The target is a C2 domain-containing protein from Xenocypridinae, possibly just one domain of it. The binder is an antibody Fv.

Target: MAVFYDLRLMTLAVLMLVSQLDSASATVELRNLRGSKLSGDFGNKPDPYVLMYCNGQEKIARKKEATSNPDWTGQVFTFSSCKSGHKLRVEVWDEDPGKDDHMGTYQGNVGKGSSNPVKFSVGKGTVQFTYNVK

Starting binder: VH: QVQLQQSGPGLVKPSQTLSLTCAISGDSIKSRFLAWNWIRQSPSRGLEWLGRILYRGEWLNDYALSVKSRITINPDTSKNQFSLQLNSVTPEDTAVYYCARSNVLKLGAFDIWGQGTLVTVSS VL: DIQMTQSPSSLSASVGDRVTITCRASQTIYDELAWYQQKPGKAPKLLIYAASTLQSGVPSRFSGSGSGTDFTLTISSLQPEDFATYYCQQSDDYPTFGQGTKVEIK

In silico complex, binder last:
């Protein structure tokens, strides 16, 4: 009884310690966000913007007007509580007067390490970015 | 017109649980671009964000590290409300508590606020 | 956490004056900066989001500028109803607020 009790207490303490460390130190930085060959439903040039989400934090890459090749590569999107195993969601939208159109969505589990490239289809075009986990 | 209406007791004893409710009218608690926040204000700490709840196909929470071990924010979809529970309060938790709507299309700015509730933690 | 430092902590001004309040972030927040006005006994009211975009219903005498770490709120011609406390807030990370700037009548 005492040996089993001590092992269980040690296991619980380690699990709580690991949980505390994970919560305190995670940061995801999303960089190099860009789109290629994006188009609206009728072949029109869109006004694309991108919504990003991880673990309660939301970011927006604000619209680029009338372009099939939007470029947000000069921005870094930081998610301070996002860590390996959380879901990263990236949605591409076309801003229109009255009603915005959804163009595509990426969702994946956050990986590990300093370079995680992502590329996904958005209609006949693509959106890509790279993130690191610090 | 969107409004946030707060309710809950204004006096809580040390070591007990602070409980507040925020009722939403004019919006759904499940709105795609919105999140529902608790913020408090005291002379010693100023304005302090405590946490939020939001729906994105599932319910998601995000809590300030300073209160993460003590805070719970829950939705009540049937009443279009959300709650704050803060456990094990001390006099340092005395503040005016606000609920607030944030909007990702406004870069997370708080564009609608409740009226505020003074909560005093005193024996 | 990203610390937000406002300057000045208080100022005295007359109706008609141009008022400038600054806010500095401890690291770049790009344009993820909002400004609020608060009157005694009331909740804060959003004035400006995305550093420079005026919230609907806010008078055009309010303007915001800046990016990165340094931001400014300007009231071009102070009105009697503008005597209040002003706060900046970042949303690049978990939201944090400046300590406030109280604008008082001279």
């Amino acid at each position: 009884m005492a040996v089993f009790y001590d092992l269980r207490l040690m296991t619980l303490a380690v699990l709580m310690l690991v949980s505390q460390l994970d919560s305190a130190s995670a940061t995801v930085e999303l960089r190099n966000l860009r789109g290629s060959k994006l188009s609206g439903d009728f072949g029109n040039k869109p006004d694309p913007y991108v919504l990003m989400y991880c673990n309660g934090q939301e970011k927006i890459a604000r619209k680029k007007e009338a372009t099939s090749n939007p470029d947000w590569t000069g921005q870094v999107f930081t998610f301070s509580s996002c860590k390996s195993g959380h879901k990263l969601r990236v949605e591409v939208w076309d801003e229109d007067p009255g009603k915005d159109d959804h163009m595509g969505t990426y969702q994946g589990n956050v990986g590990k390490g300093s370079s995680n490239p992502v590329k996904f289809s958005v209609g006949k075009g693509t959106v890509q970015f790279t993130y690191n986990v610090k | 017109q969107v409004q946030l209406q707060q309710s809950g007791p204004g006096l809580v004893k040390p070591s007990q649980t602070l409980s507040l409710t925020c009722a939403i009218s004019g919006d759904s608690i499940k709105s795609r671009f919105l999140a529902w926040n608790w913020i408090r204000q005291s002379p010693s700490r100023g304005l302090e964000w405590l946490g939020r709840i939001l729906y994105r196909g599932e319910w998601l929470n995000d809590y300030a590290l300073s209160v993460k071990s003590r805070i719970t924010i829950n939705p009540d979809t049937s009443k279009n409300q959300f709650s704050l529970q803060l456990n094990s309060v001390t006099p340092e938790d005395t503040a005016v508590y606000y609920c607030a709507r944030s909007n990702v299309l406004k870069l997370g700015a708080f564009d609608i606020w409740g009226q505020g509730t003074l909560v005093t933690v005193s024996s | 956490d990203i610390q937000m430092t406002q300057s000045p902590s208080s100022l005295s001004a007359s109706v008609g004056d141009r008022v400038t309040i600054t806010c500095r972030a401890s690291q770049t927040i790009y344009d993820e900066l909002a400004w609020y006005q608060q009157k005694p006994g009331k909740a804060p009211k959003l004035l400006i989001y995305a550093a420079s975009t005026l919230q609907s219903g806010v008078p055009s005498r309010f303007s915001g500028s800046g990016s990165g770490t340094d931001f400014t709120l300007t009231i071009s011609s102070l009105q009697p109803e503008d005597f209040a406390t002003y706060y900046c807030q970042q949303s690049d990370d978990y939201p944090t607020f400046g300590q406030g700037t109280k604008v008082e009548i001279k």

The site lies mostly on strands, which carry hydrophobic Y49, L51, Y53, I60 and W93 among charged E58, K59, R89 and E91. Neighbouring loops add G56, R62 and Q75.

H: and L: mark the binder's heavy and light chains, and unprefixed residues belong to the target. Numbering runs sequentially along each chain. All structures and binding effects here are computed, and none is measured. Each variant is made from, and compared with, the best design so far, called the reference.

## Variant 1: L:93

In CDR-L3, L:D93 hydrogen-bonds to Q57 and S80. What does D to P at position L:93 do?

Result: The variant ranks far worse, and no reliable pose is predicted. Proline cannot make those side-chain hydrogen bonds and may also distort the loop.

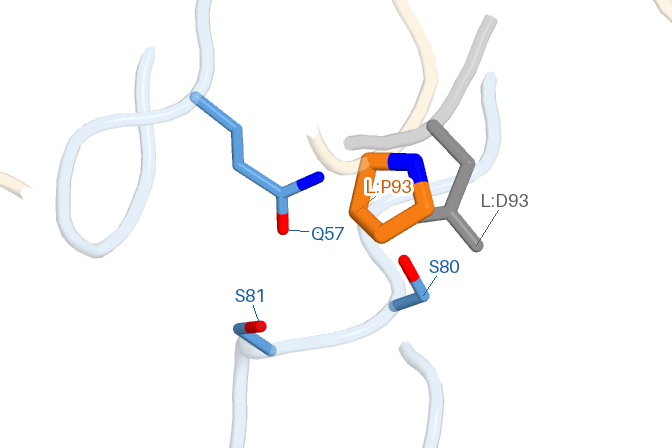
D to P at L:93 near Q57, S80 and S81, with the old side chain gray, the new one orange and target residues blue. The close-ups each come from a single predicted structure, whose polar contacts are dashed; the description keeps to bonds found in a majority of the models.

## Variant 2: L:32

L:E32 in CDR-L1 forms a salt bridge with K59. How does E to Y at position L:32 fare?

Result: Predicted affinity increases, and this becomes the reference. The tyrosine packs against K59 and hydrogen-bonds to the I60 backbone, which probably outweighs the lost charge pair. Elsewhere, L:Y30 and H:D62 gain hydrogen bonds, while L:Y94 leaves Q57 and S81.

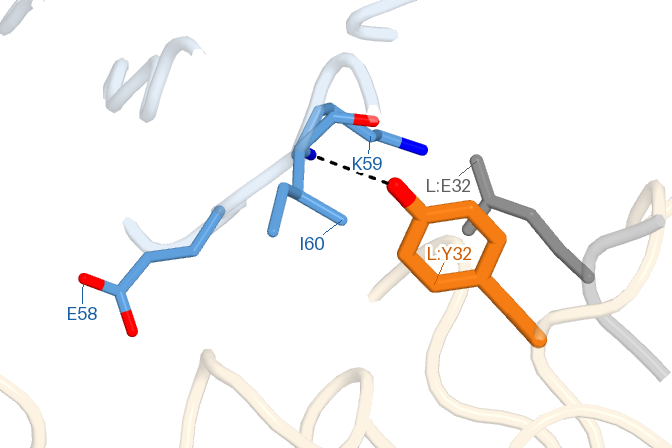
E to Y at L:32, with E58, K59 and I60.

## Variant 3: H:107

H:L107 in CDR-H3 only grazes I60 and R62. What follows from L to R at position H:107?

Result: The variant is inferior by the score. The arginine packs on I60 but brings its positive charge close to R62, so repulsion is the likely cost.

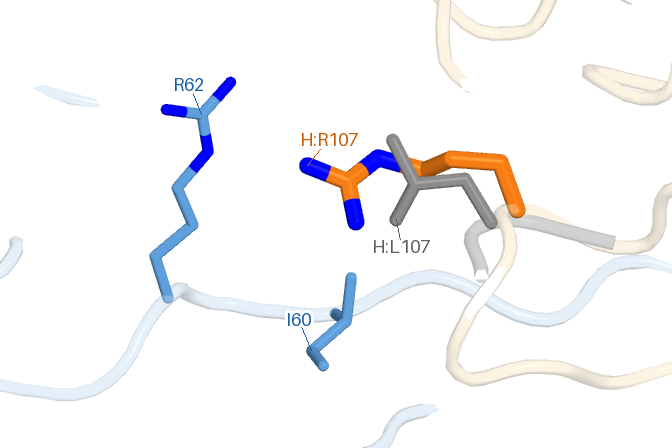
L to R at H:107, with I60 and R62.

## Variant 4: H:32 and L:30

H:R32 in CDR-H1 pairs with E91 while lying near the like-charged R89. L:Y30 in CDR-L1 hydrogen-bonds to T78. What happens with R to K at position H:32 plus Y to N at position L:30?

Result: Predicted affinity decreases. The lysine packs on W93 and D100 and pairs with D100 instead of E91, while the asparagine finds no lasting contact. Either mutation could be responsible.

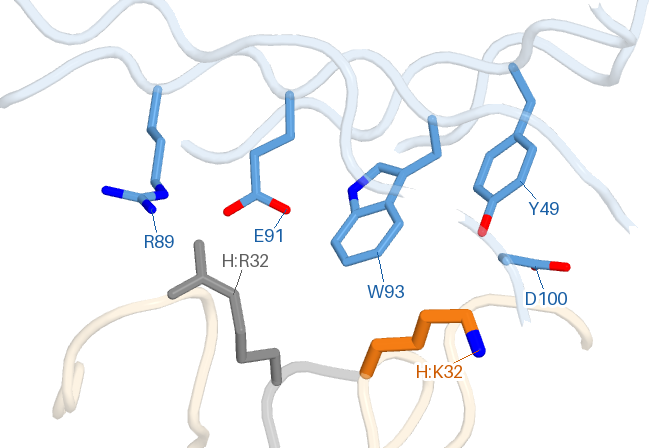
R to K at H:32, with Y49, R89, E91, W93 and D100.

## Variant 5: H:56 and L:94

H:R56 in CDR-H2 forms a salt bridge with E58, and L:Y94 in CDR-L3 rests on G56. How do R to N at position H:56 and Y to V at position L:94 fare together?

Result: This pair ranks far better and becomes the reference. The asparagine packs on Y53, the valine just brushes S80, and the pose shifts. H:L54 now packs on E58, and L:Y30 trades T78 for Q75 and the V76 backbone, while H:D62 loses its hydrogen bonds. Smaller side chains may let the binder settle more closely, but neither mutation can be credited alone.

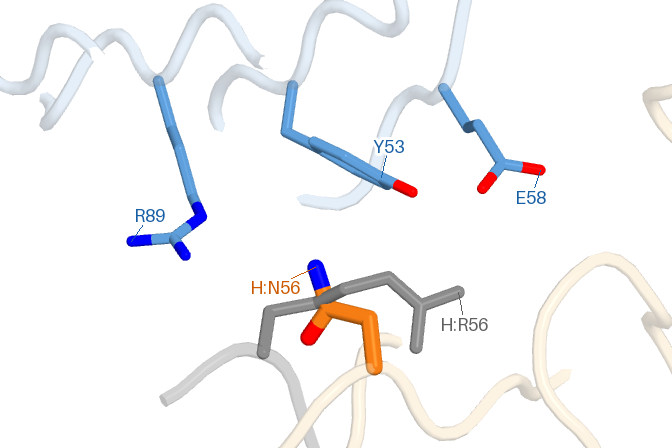
R to N at H:56, with Y53, E58 and R89.

## Variant 6: H:30

H:K30 in CDR-H1 has no stable contact with the target. Does K to T at position H:30 matter?

Result: Predicted affinity is essentially unchanged, and the reference stays. Threonine makes no lasting contact either, which probably explains the indifference.

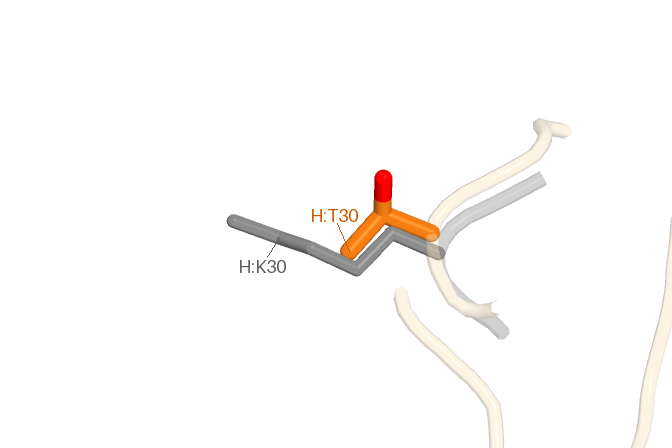
K to T at H:30, with no target residue close enough to draw.

## Variant 7: L:94

L:V94 lies lightly against S80. What does V to R at position L:94 bring?

Result: The variant is superior by the score and becomes the reference. The arginine only skims Q57, S80 and S81. A polar side chain may suit this polar edge, but such faint contacts do not explain the gain.

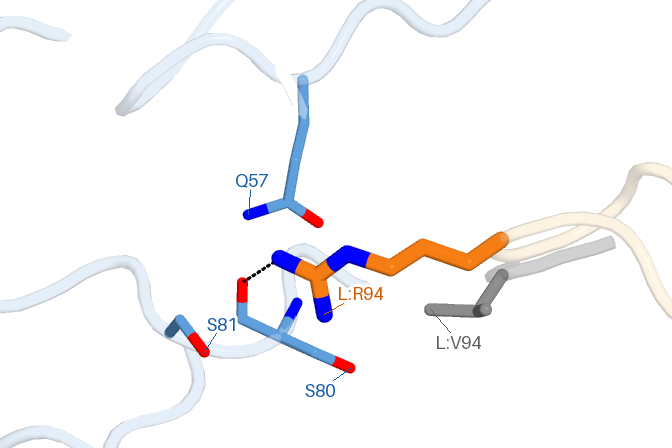
V to R at L:94, with Q57, S80 and S81.

## Variant 8: L:92

L:D92 in CDR-L3 hydrogen-bonds to K59 through its backbone. What is the effect of D to F at position L:92?

Result: It ranks worse. Phenylalanine keeps the backbone bond and adds packing on T78, but H:F33, H:V104 and H:L105 lose contact with W93, L51 and Y49, respectively. The bulky ring may unsettle the heavy chain's fit, and removing an acid near K59 may also cost something.

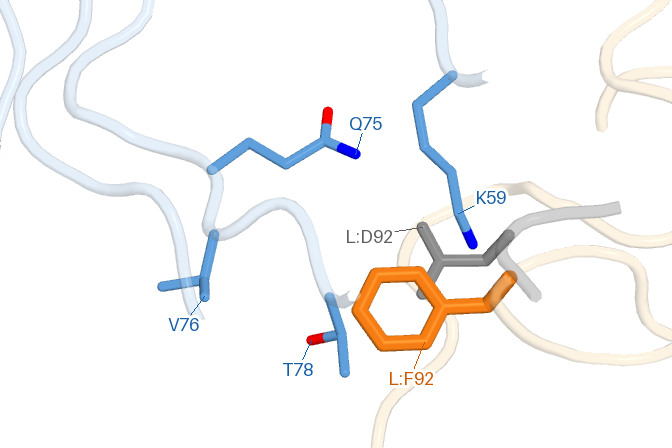
D to F at L:92, with K59, Q75, V76 and T78.

## Variant 9: H:32 and L:30

H:R32 now pairs with E91 and packs on W93, while L:Y30 holds Q75 and the V76 backbone. What about R to E at position H:32 with Y to K at position L:30?

Result: The combination lowers predicted affinity. The glutamate still packs on W93 but cannot pair with E91. The lysine hardly reaches V76, and nearby L:Y32 loses Q75. Both mutations plausibly contribute, though their effects cannot be separated.

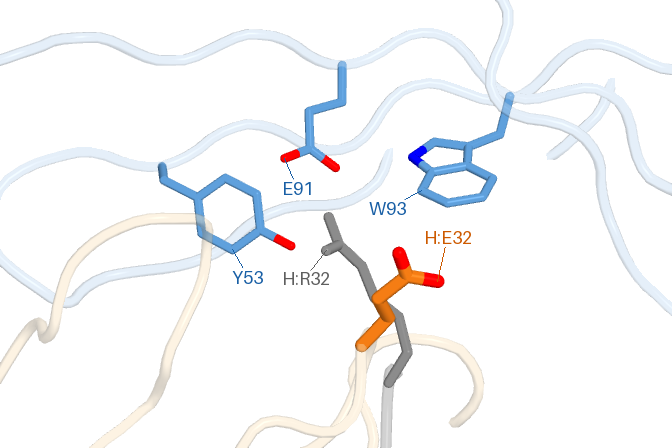
R to E at H:32, with Y53, E91 and W93.

## Variant 10: H:61

H:N61 in CDR-H2 makes only glancing contact with N55 and G56. Does N to L at position H:61 change anything?

Result: The two designs rank about equally, so the reference stands. Leucine is just as marginal, suggesting too little contact for the chemistry to count.

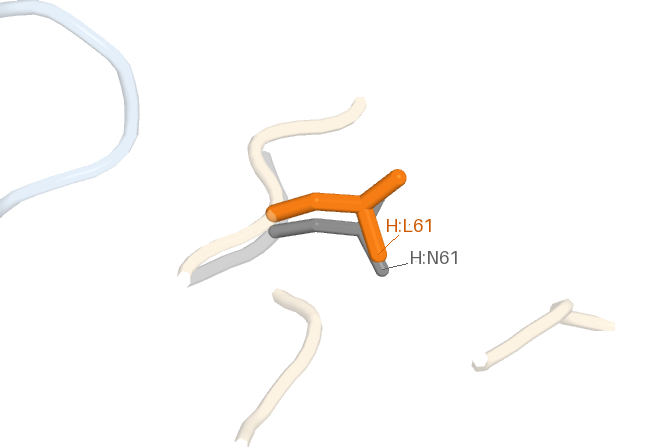
N to L at H:61, with no target residue near enough to show.

## Variant 11: H:105

H:L105 in CDR-H3 packs against Y49. How does L to A at position H:105 compare?

Result: Predicted affinity decreases. Alanine loses Y49 and merely brushes I60. H:F33 moves from W93 to Y49, and H:V104 leaves L51. The larger leucine probably fills a space that keeps these neighbours in place.

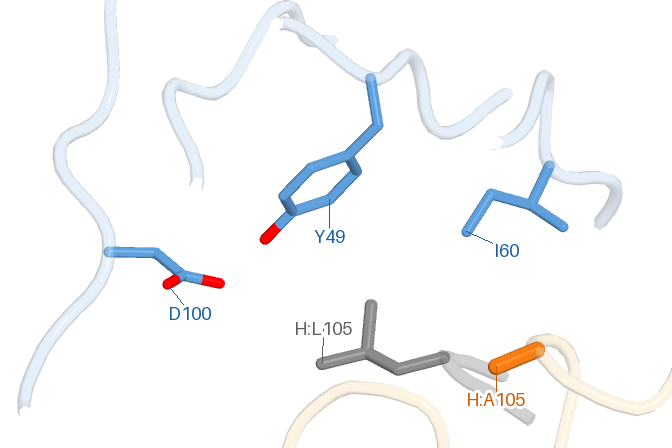
L to A at H:105, with Y49, I60 and D100.

## Variant 12: H:56

H:N56 sits against Y53. What comes of N to D at position H:56?

Result: The variant is far inferior by the score, despite a new salt bridge with R89. The pose shifts, separating H:L60 from Y53, H:V104 from I60 and L:Y32 from Q75. Aspartate is nearly the same shape as asparagine, so its charge probably draws the binder into a poorer fit.

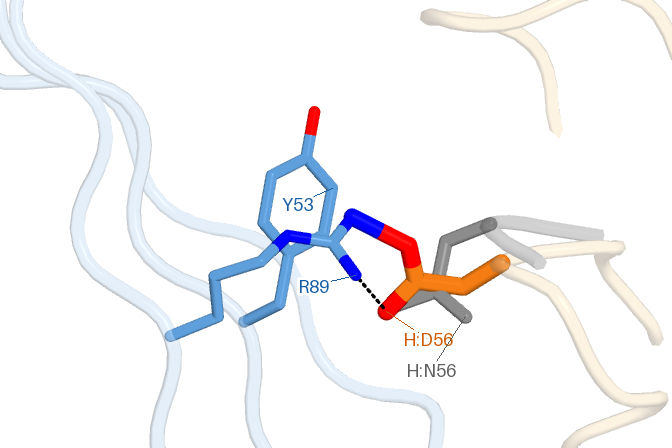
N to D at H:56, with Y53 and R89, the old binder overlaid on the new pose.

## Variant 13: H:105

The reference retains H:L105 against Y49. What does L to D at position H:105 do?

Result: This variant ranks worse. Aspartate leaves Y49 and only grazes I60 and R62. The pose shifts, breaking the H:R32 salt bridge with E91 and the H:F33 contact with W93. Like alanine, aspartate seems unable to replace leucine's hydrophobic bulk.

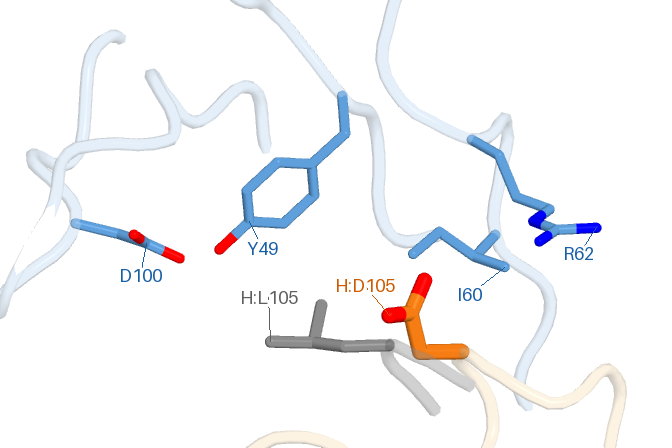
L to D at H:105, with Y49, I60, R62 and D100.

## Variant 14: H:104

H:V104 in CDR-H3 nestles among L51, E58 and I60. How does V to Y at position H:104 turn out?

Result: Predicted affinity decreases. Tyrosine keeps those partners and adds a hydrogen bond to E58, which also gains a salt bridge with H:R52. However, L:D93 loses its bond to S80. Crowding is possible, but the contacts do not clearly account for the decline.

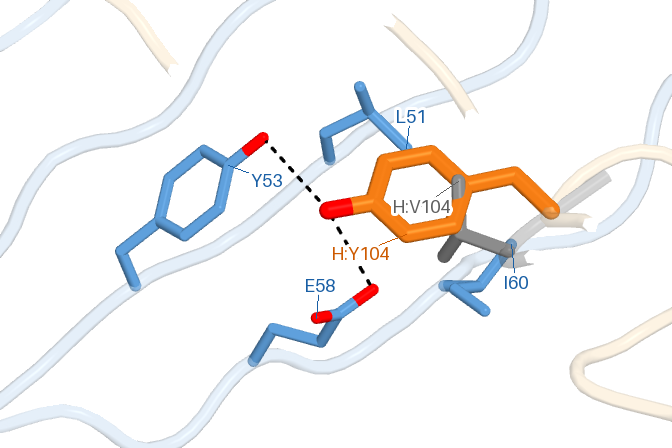
V to Y at H:104, with L51, Y53, E58 and I60.

## Variant 15: H:33 and L:30

H:F33 in CDR-H1 packs on L51 and W93, and L:Y30 engages Q75 and V76. What follows from F to P at position H:33 plus Y to G at position L:30?

Result: The pair ranks far worse. Proline scarcely meets Y49 and L51, glycine has no steady partner, and the pose shifts. Removing aromatic packing from both chains is the likely cause, though each mutation's share is unknown.

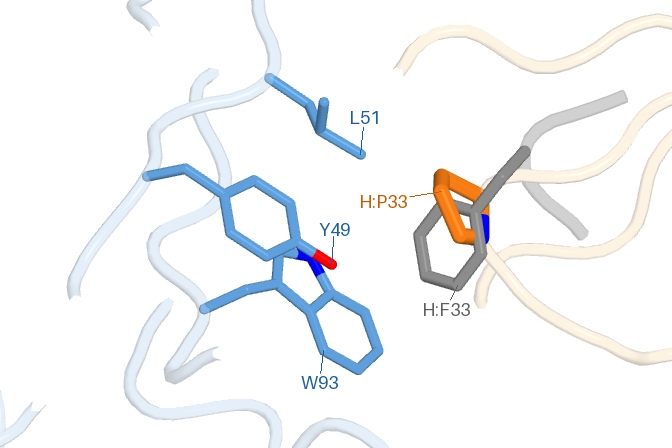
F to P at H:33, with Y49, L51 and W93.

## What the predictions favor

The best design is variant 7, which ranks far better than the start and has a confidently predicted interface. It carries E to Y at position L:32, R to N at position H:56 and Y to R at position L:94.

Final binder: VH: QVQLQQSGPGLVKPSQTLSLTCAISGDSIKSRFLAWNWIRQSPSRGLEWLGRILYNGEWLNDYALSVKSRITINPDTSKNQFSLQLNSVTPEDTAVYYCARSNVLKLGAFDIWGQGTLVTVSS VL: DIQMTQSPSSLSASVGDRVTITCRASQTIYDYLAWYQQKPGKAPKLLIYAASTLQSGVPSRFSGSGSGTDFTLTISSLQPEDFATYYCQQSDDRPTFGQGTKVEIK

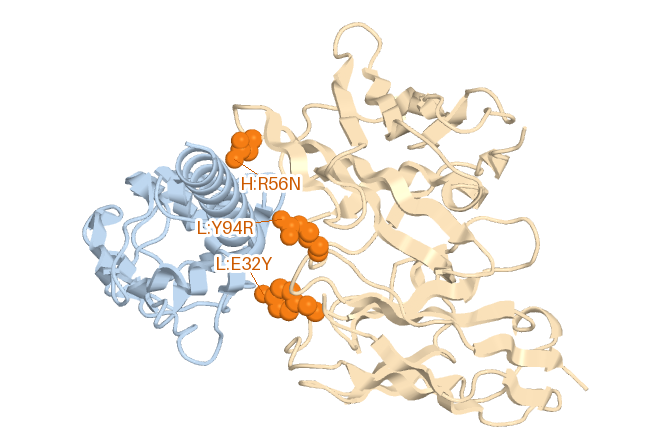
The final complex, with the target pale blue, the binder pale orange and side chains that differ from the start as orange spheres.

On the hydrophobic strand surface, the predictions favor leucine at H:105 against Y49 and a compact valine at H:104 among L51, E58 and I60. Neutral asparagine at H:56 suits the spot beside Y53. H:F33 on L51 and W93, H:R32 paired with E91, and L:Y30 at Q75 also appear worth keeping, although they were only changed in pairs.

In the light chain, the predictions favor tyrosine at L:32, hydrogen-bonding to Q75 and the I60 backbone, and aspartates at L:92 and L:93 near K59. Arginine is preferred to valine at L:94 for unclear reasons. H:30 and H:61 tolerate the substitutions tried.

The predictions argue against proline at L:93, an acid at H:56, positive charge at H:107 beside R62, small or acidic residues at H:105, and aromatic bulk at H:104 or L:92. On this target, an added salt bridge or hydrogen bond seems worthwhile only when the surrounding fit survives.